Interviewer: How does a binder cover exposed hydrophobic side chains while also satisfying the charges around them? That is the problem at this site on the NTF2-related export protein from Steinernema, and our binder is a nanobody.

The target sequence is: MAAASALTKEDEEVCQSTNEFVKIYHKTVDQNRSRLNHLYCLQKATLVWNGTPVEGPDDIQAFWEKLPTSTHRMNTLDAQKMVVPNMDGILITITGNVTFDGPAGDHVFTHSLVLEKEDGIYKVRSDQYRFLD

The starting nanobody is: QVQLQESGGGLVQAGGSLRVSCAASGRPFSDLSVAWFRQAPGKEREFLAAMGFDETTAYGDSVRGRFTISRDYAKNSVDLQLDGLRPEDTAVYYCAAGRGYVVRRREERFDYWGQGTQVTVSS

Computed backbone of the complex, before any changes:
């Protein structure tokens, strides 16, 4: 028996927060990378980008700034409140297409993010970004 | 903890211009959506303008085309340029900030409020 097809108020808030965040994140990464560090947690934020770990919000921003200009288009988004004691977080899984300027070209990508509230606002604690093709 | 302080209010003649400014202490505005409201005596607080993290803007209908919201990241401030002022624009002008990235218009979406700055427009 499917017991939980109806959204609760908490589920609705998670969905809304997730959609808003992802749109802001993609716009920032595509159009204003100089502010990307503001979307990551100050403490212990980690990106794994195609297998390469990058630590800390400033270094994560600098990593993206070295890449060609990108345009991200999201195809799917799934979000789930984390079921981990003492963690107020959201797990997000995205699939989509990205176009980089120049020879880097087009890719199918997946991006998994763990968000945590920091002073009441969701920021990225940890994410993993990978080309699938 | 964010504290907001408005400045730049005052007395101005009808048809004139004024620039009100909102400065933050405690944290940069970069993580916050921001807005300006006003309230005249005996009236409900009225939404004027807002700006999100990505600089998307929104304006209230009564002020569209006359007021302009902008950010100054170096000064960590958000300004509202008030042009074409009329006596009915007389009010206390409030800066507000919320813990979210997108534009919000409803006052219950904002967690931080300044004390307000008085704008008085004489005929």
């Amino acid at each position: 028996m499917a017991a939980a097809s109806a959204l609760t108020k908490e589920d609705e808030e998670v969905c809304q927060s997730t959609n808003e965040f992802v749109k802001i994140y993609h716009k920032t990464v595509d159009q204003n990378r100089s502010r990307l560090n503001h979307l990551y947690c100050l403490q212990k934020a980690t990106l794994v980008w195609n297998g390469t770990p990058v630590e800390g919000p400033d270094d994560i921003q600098a990593f993206w700034e070295k890449l060609p200009t990108s345009t991200h288009r999201m195809n799917t988004l799934d979000a789930q409140k984390m079921v981990v004691p003492n963690m107020d977080g959201i797990l997000i899984t995205i699939t989509g297409n990205v176009t980089f300027d120049g020879p880097a070209g087009d890719h199918v990508f997946t991006h998994s993010l763990v968000l945590e509230k920091e002073d009441g606002i969701y920021k990225v604690r940890s994410d993993q970004y990978r080309f699938l093709d | 903890q964010v504290q907001l302080q408005e400045s730049g209010g005052g007395l101005v003649q009808a048809g004139g211009s004024l620039r009100v400014s909102c400065a933050a202490s405690g944290r940069p505005f970069s993580d916050l959506s921001v807005a300006w409201f006003r309230q005249a005596p005996g009236k409900e607080r009225e939404f004027l303008a807002a700006m999100g993290f990505d600089e998307t803007t929104a304006y209230g209908d009564s002020v569209r085309g006359r007021f302009t919201i902008s950010r100054d990241y170096a000064k960590n401030s958000v300004d509202l340029q008030l042009d074409g002022l009329r006596p009915e624009d007389t009010a206390v002008y409030y800066c507000a900030a919320g813990r979210g990235y997108v534009v919000r218009r409803r006052e219950e979406r904002f967690d931080y409020w300044g004390q307000g700055t008085q704008v008085t427009v004489s005929s």

Designer: All structures and outcomes here are model predictions, not experimental results. Numbering runs sequentially along each chain, without an antibody scheme. Each candidate is built on and compared with the parent, the best design so far.

Interviewer: How does F53V, in CDR2, affect the favourability of binding?

Designer: It is predicted to drop sharply. The parent's F53 rests against target I24, R35, H38 and L39, and its backbone hydrogen-bonds to R35. With valine, the nanobody cannot be placed reliably. A short, branched side chain probably cannot cover the same surface.

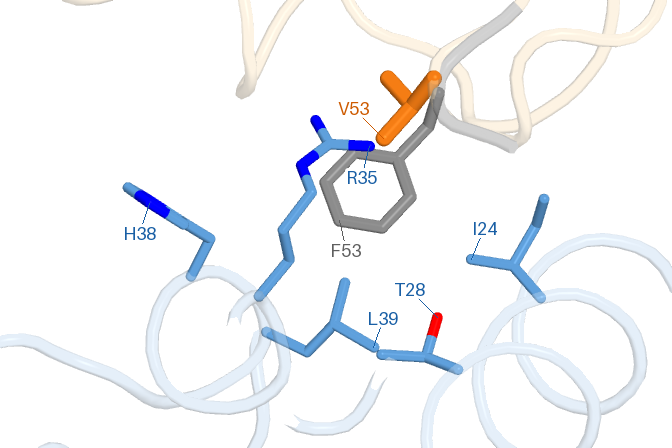
F53V overlaid on the parent's pose near target I24, R35, H38 and L39, with the old side chain gray, the new one orange and target residues blue. Here and below, any dashes link polar atoms that lie close in one sampled model; the discussion ignores those that don't recur across predictions.

Interviewer: Which way does affinity move with F53L?

Designer: Steeply downward in the prediction, again with no dependable binding geometry. Leucine is hydrophobic and larger than valine, which suggests that the target's I24 and L39 patch needs the reach or flat shape of the ring as well.

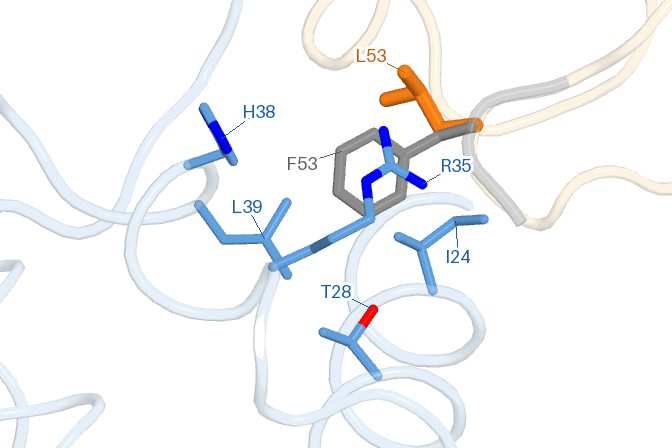
F53L overlaid on the parent's pose near target I24, R35, H38 and L39.

Interviewer: Does F53E help, hurt or make no difference?

Designer: It hurts predicted binding badly, and the pose is uncertain. Glutamate could in principle pair with target R35, but putting a charge against hydrophobic side chains is likely costly. The binder keeps F53.

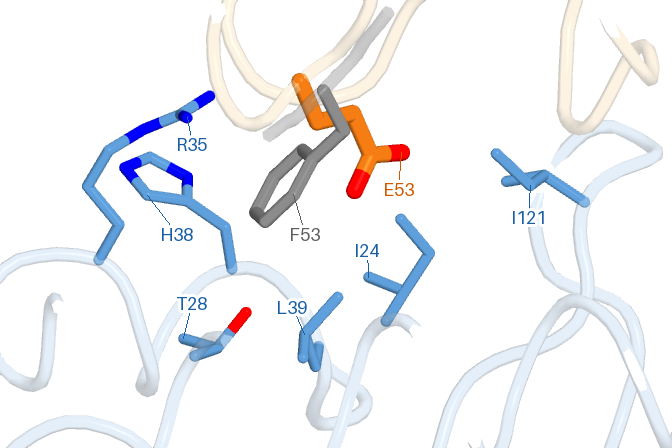
F53E overlaid on the parent's pose near target I24, R35, L39 and I121.

Interviewer: What does R99L, in CDR3, do to favourability?

Designer: Computed favourability goes up, and this candidate becomes the parent. Both side chains lie against target G120. Elsewhere, binder R27 gains a hydrogen bond to the target's D119 backbone, while binder S30 loses its backbone hydrogen bond to target R35. Leucine may suit this contact because it has no charge to strip of water.

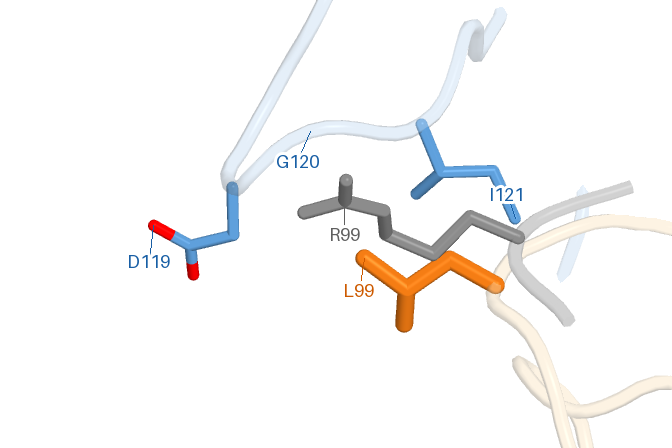
R99L beside target D119, G120 and I121.

Interviewer: Where does affinity go with D54G, in CDR2?

Designer: Far downward, as modelled. Aspartate sits against target I24 and K27 and forms a salt bridge with the lysine, whereas glycine only grazes target R35. The bridge from binder D31 to target K123 and the binder's F53 backbone hydrogen bond also go, although binder Y101 gains a bond to the target's H38 backbone. The disturbance seems to spread beyond one loop.

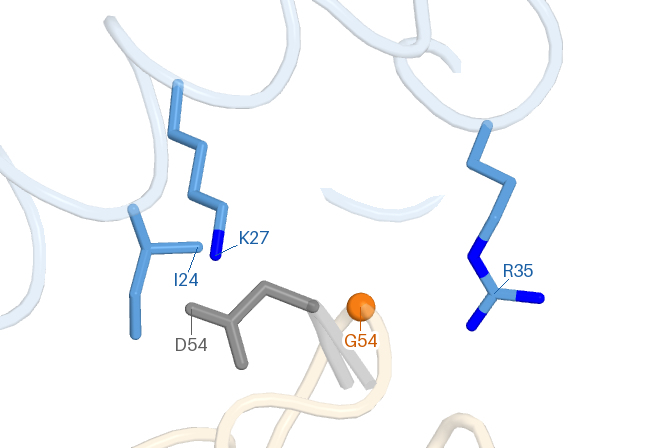
D54G with target I24, K27 and R35.

Interviewer: How would you rate D31I, in CDR1?

Designer: It hurts, by prediction. Aspartate touches target I121 and pairs with target K123, while isoleucine leans on target H38 instead. That packing apparently does not repay the lost salt bridge.

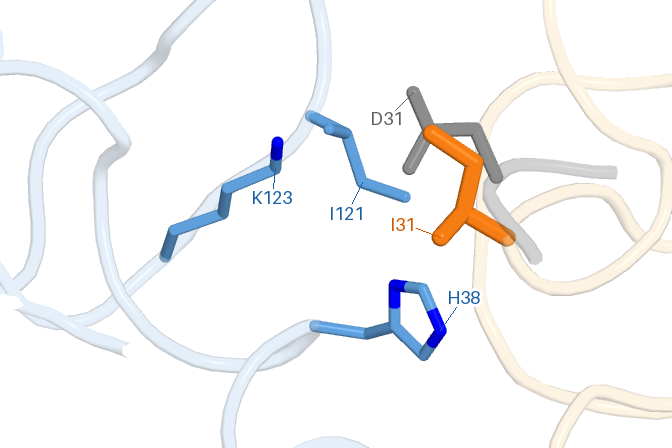
D31I with target H38, I121 and K123.

Interviewer: How does favourability respond to G100S, in CDR3?

Designer: It is predicted to rise, so the substitution is carried forward. Glycine and serine both merely brush target I121, so the contacts do not explain the gain. Serine might limit the loop's flexibility.

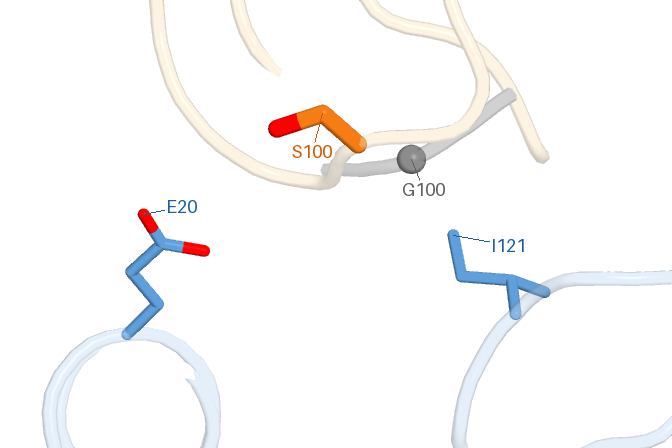
G100S with target E20 and I121.

Interviewer: Which direction does affinity take with E107P?

Designer: Predicted affinity stays about where it is, and the parent is retained. Neither residue makes lasting contact with the target, and this part of CDR3 appears to tolerate proline's rigid backbone.

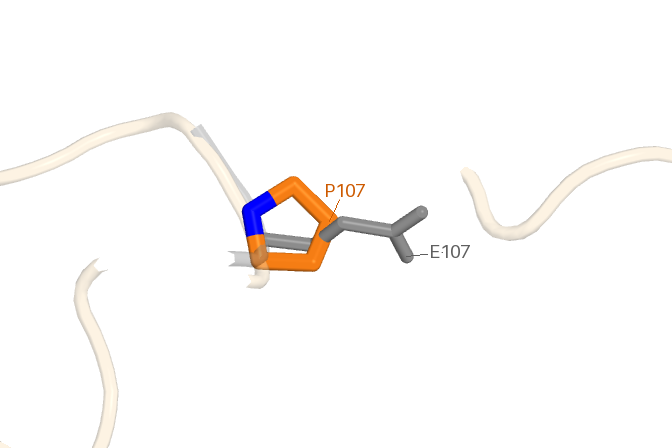
E107P, with no target residue near enough to draw.

Interviewer: Is D111A, also in CDR3, helpful, harmful or neutral?

Designer: About neutral in the model, so it is not kept. Neither aspartate nor alanine steadily engages the target. Target H38 gains a hydrogen bond from binder D31 and loses its packing with binder S30, with no evident net benefit.

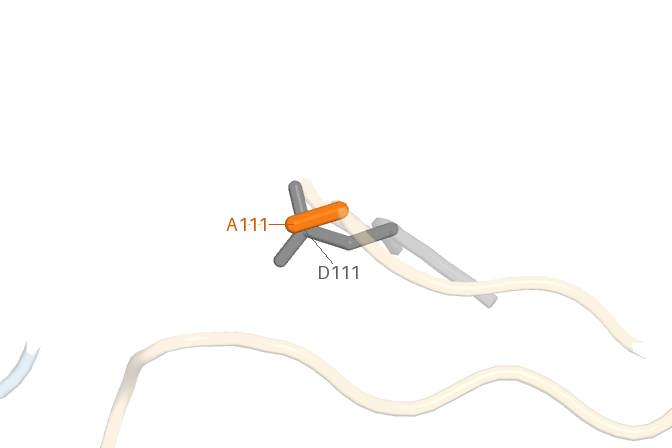
D111A, with no target residue within drawing range.

Interviewer: What happens to favourability with D54L?

Designer: It goes down in the prediction. Leucine still lies against target I24 and K27 but cannot form a salt bridge. Binder V102 gains contact with target I24, and binder D31 bonds to target H38, yet these seem not to make up for the missing charge pair.

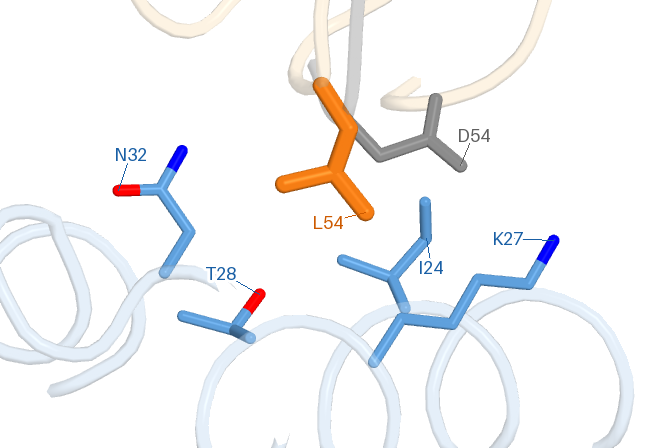
D54L with target I24, K27, T28 and N32.

Interviewer: Which way does affinity move with P28T and F110Y together?

Designer: Upward, as computed, and both enter the parent. In CDR1, threonine lightly touches target D119, where proline has no stable contact. In CDR3, neither aromatic residue holds a contact. Binder D31 gains a salt bridge to target R35 and a hydrogen bond to target H38, while binder R27 loses its bond to the target's D119 backbone and binder S30 leaves H38. A resettled CDR1 could explain the gain, but neither substitution can be credited alone.

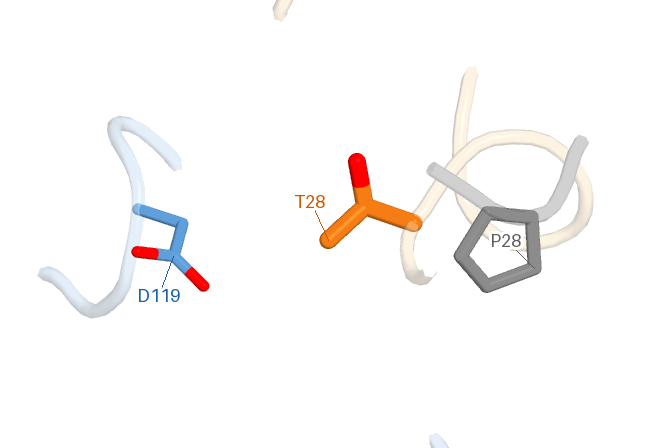
P28T beside target D119.

Interviewer: What is your rating of D54S?

Designer: It hurts modelled binding. Serine stays against target K27 but gives up the salt bridge and the contact with target I24. Being small and polar is apparently not enough.

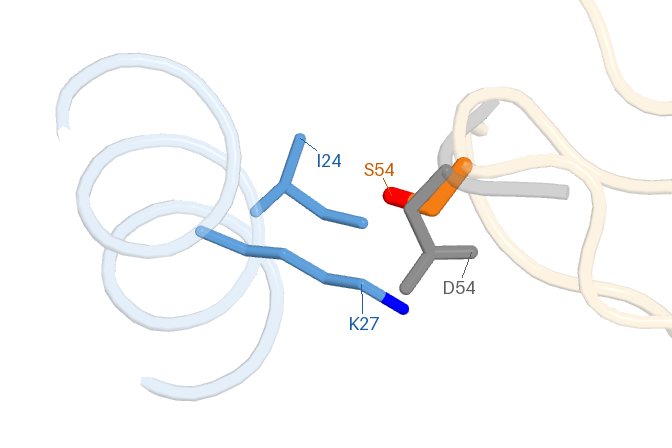
D54S with target I24 and K27.

Interviewer: How is favourability affected by D54E?

Designer: It is predicted to fall a long way. Glutamate still touches target K27, but its salt bridge goes to target R35, and it trades target I24 for a hydrogen bond with target N32. The charge is unchanged, so I infer that the extra methylene puts it in a less useful place.

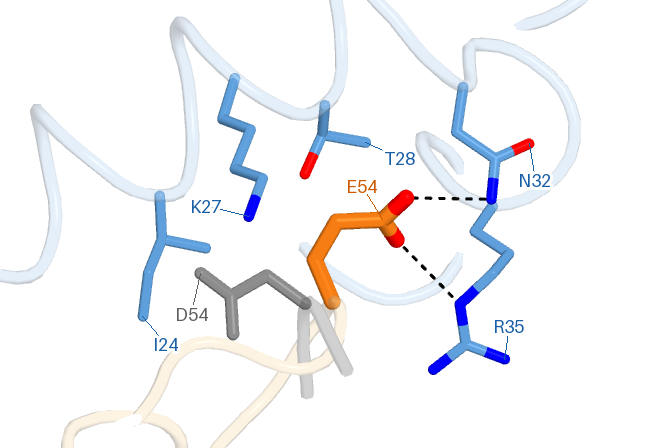
D54E with target I24, K27, N32 and R35.

Interviewer: Where does affinity head with R27Y plus D54W?

Designer: Sharply downward in the prediction, with no trustworthy pose. Binder R27, in CDR1, has no persistent contact in this parent, whereas binder D54 pairs with target K27. Replacing that acid with a bulky ring is a plausible cause, but the effects of the substitutions cannot be separated.

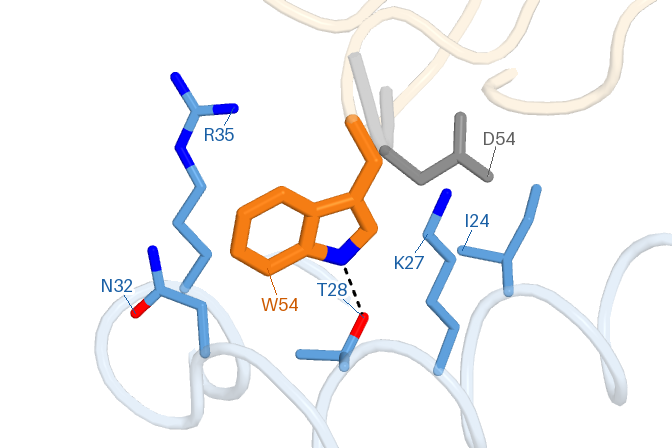
D54W with target I24, K27, N32 and R35.

Interviewer: Does Y101W, in CDR3, help, hurt or neither?

Designer: It is expected to hurt. Tyrosine nestles among target F21, I24, L39 and I121 and hydrogen-bonds to the target's Y122 backbone. Tryptophan keeps most of this but exchanges I24 for target K123. Binder S30 and D31 lose bonds to target R35, and D31 also to target H38, though binder R27 regains its bond to target D119. The larger ring may shift how CDR1 sits.

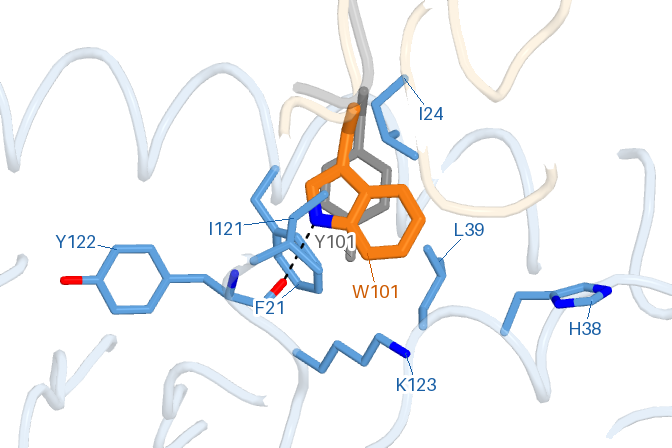
Y101W among target F21, I24, L39, I121, Y122 and K123.

Interviewer: What does D54N do to favourability?

Designer: Computed favourability drops steeply. Asparagine has aspartate's shape without its charge, and the salt bridge gives way to hydrogen bonds with target T28 and N32 and a backbone bond to target K27. Binder R109 gains a bridge to target E13, but binder D31 loses target K123, and the binder's F53 backbone and Y73 let go of target R35. This looks like a broad, unfavourable rearrangement.

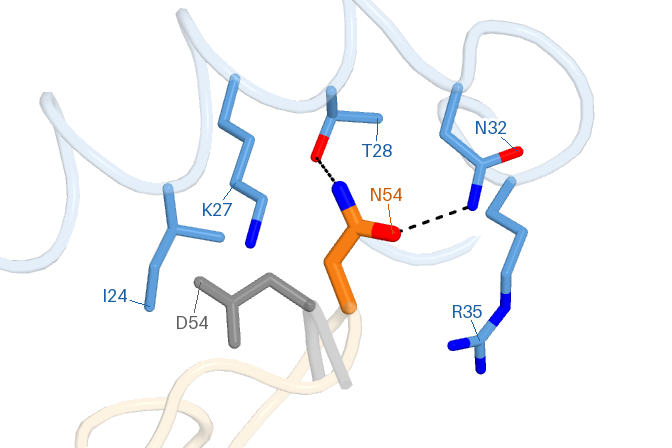
D54N with target I24, K27, T28 and N32.

Interviewer: In which direction does D54I move affinity?

Designer: Downward, according to the model. Like leucine, isoleucine preserves the packing against target I24 and K27 without the salt bridge, which again points to the value of that charge pair.

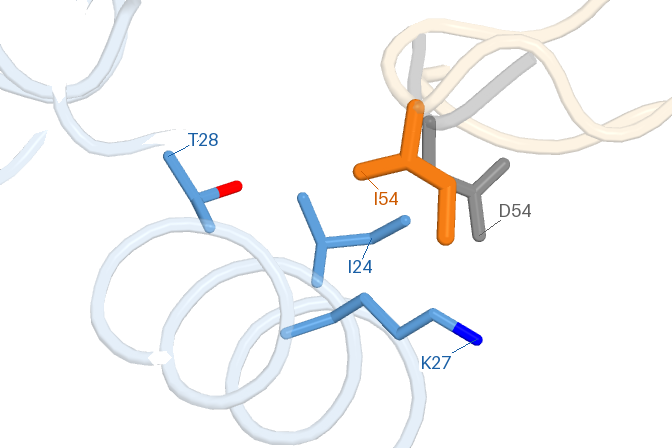
D54I with target I24, K27 and T28.

Interviewer: Which design comes out best overall?

Designer: The one carrying P28T, R99L, G100S and F110Y. It is predicted to bind far better than the starting nanobody, and its interface is modelled with confidence.

Its sequence is: QVQLQESGGGLVQAGGSLRVSCAASGRTFSDLSVAWFRQAPGKEREFLAAMGFDETTAYGDSVRGRFTISRDYAKNSVDLQLDGLRPEDTAVYYCAAGLSYVVRRREERYDYWGQGTQVTVSS

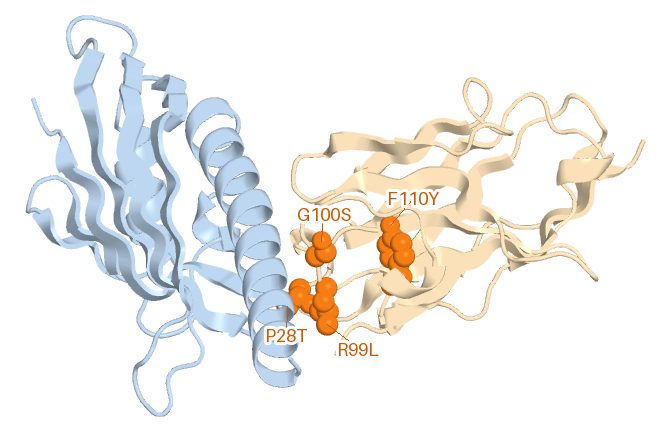
The final complex, with the target pale blue, the binder pale orange and the side chains from P28T, R99L, G100S and F110Y as orange spheres.

Interviewer: So what does this target want from a binder?

Designer: The predictions favour aromatic rings of a particular size over the hydrophobic patch. Binder F53 and Y101 share target I24 and L39, with Y101 also reaching target F21 and I121. Around them, the favoured design matches charges: binder D54 with target K27, binder D31 with target R35 and K123, and binder R104, which no candidate varies, with target E20.

The predicted gains come at the edges, from leucine at binder position 99, serine at 100, and threonine at 28 together with tyrosine at 110. The predictions argue against an aliphatic or acidic residue at binder position 53, tryptophan at 101 and isoleucine at 31. At 54 they favour aspartate over every alternative tried, even glutamate and asparagine, so both its charge and its short reach appear to matter.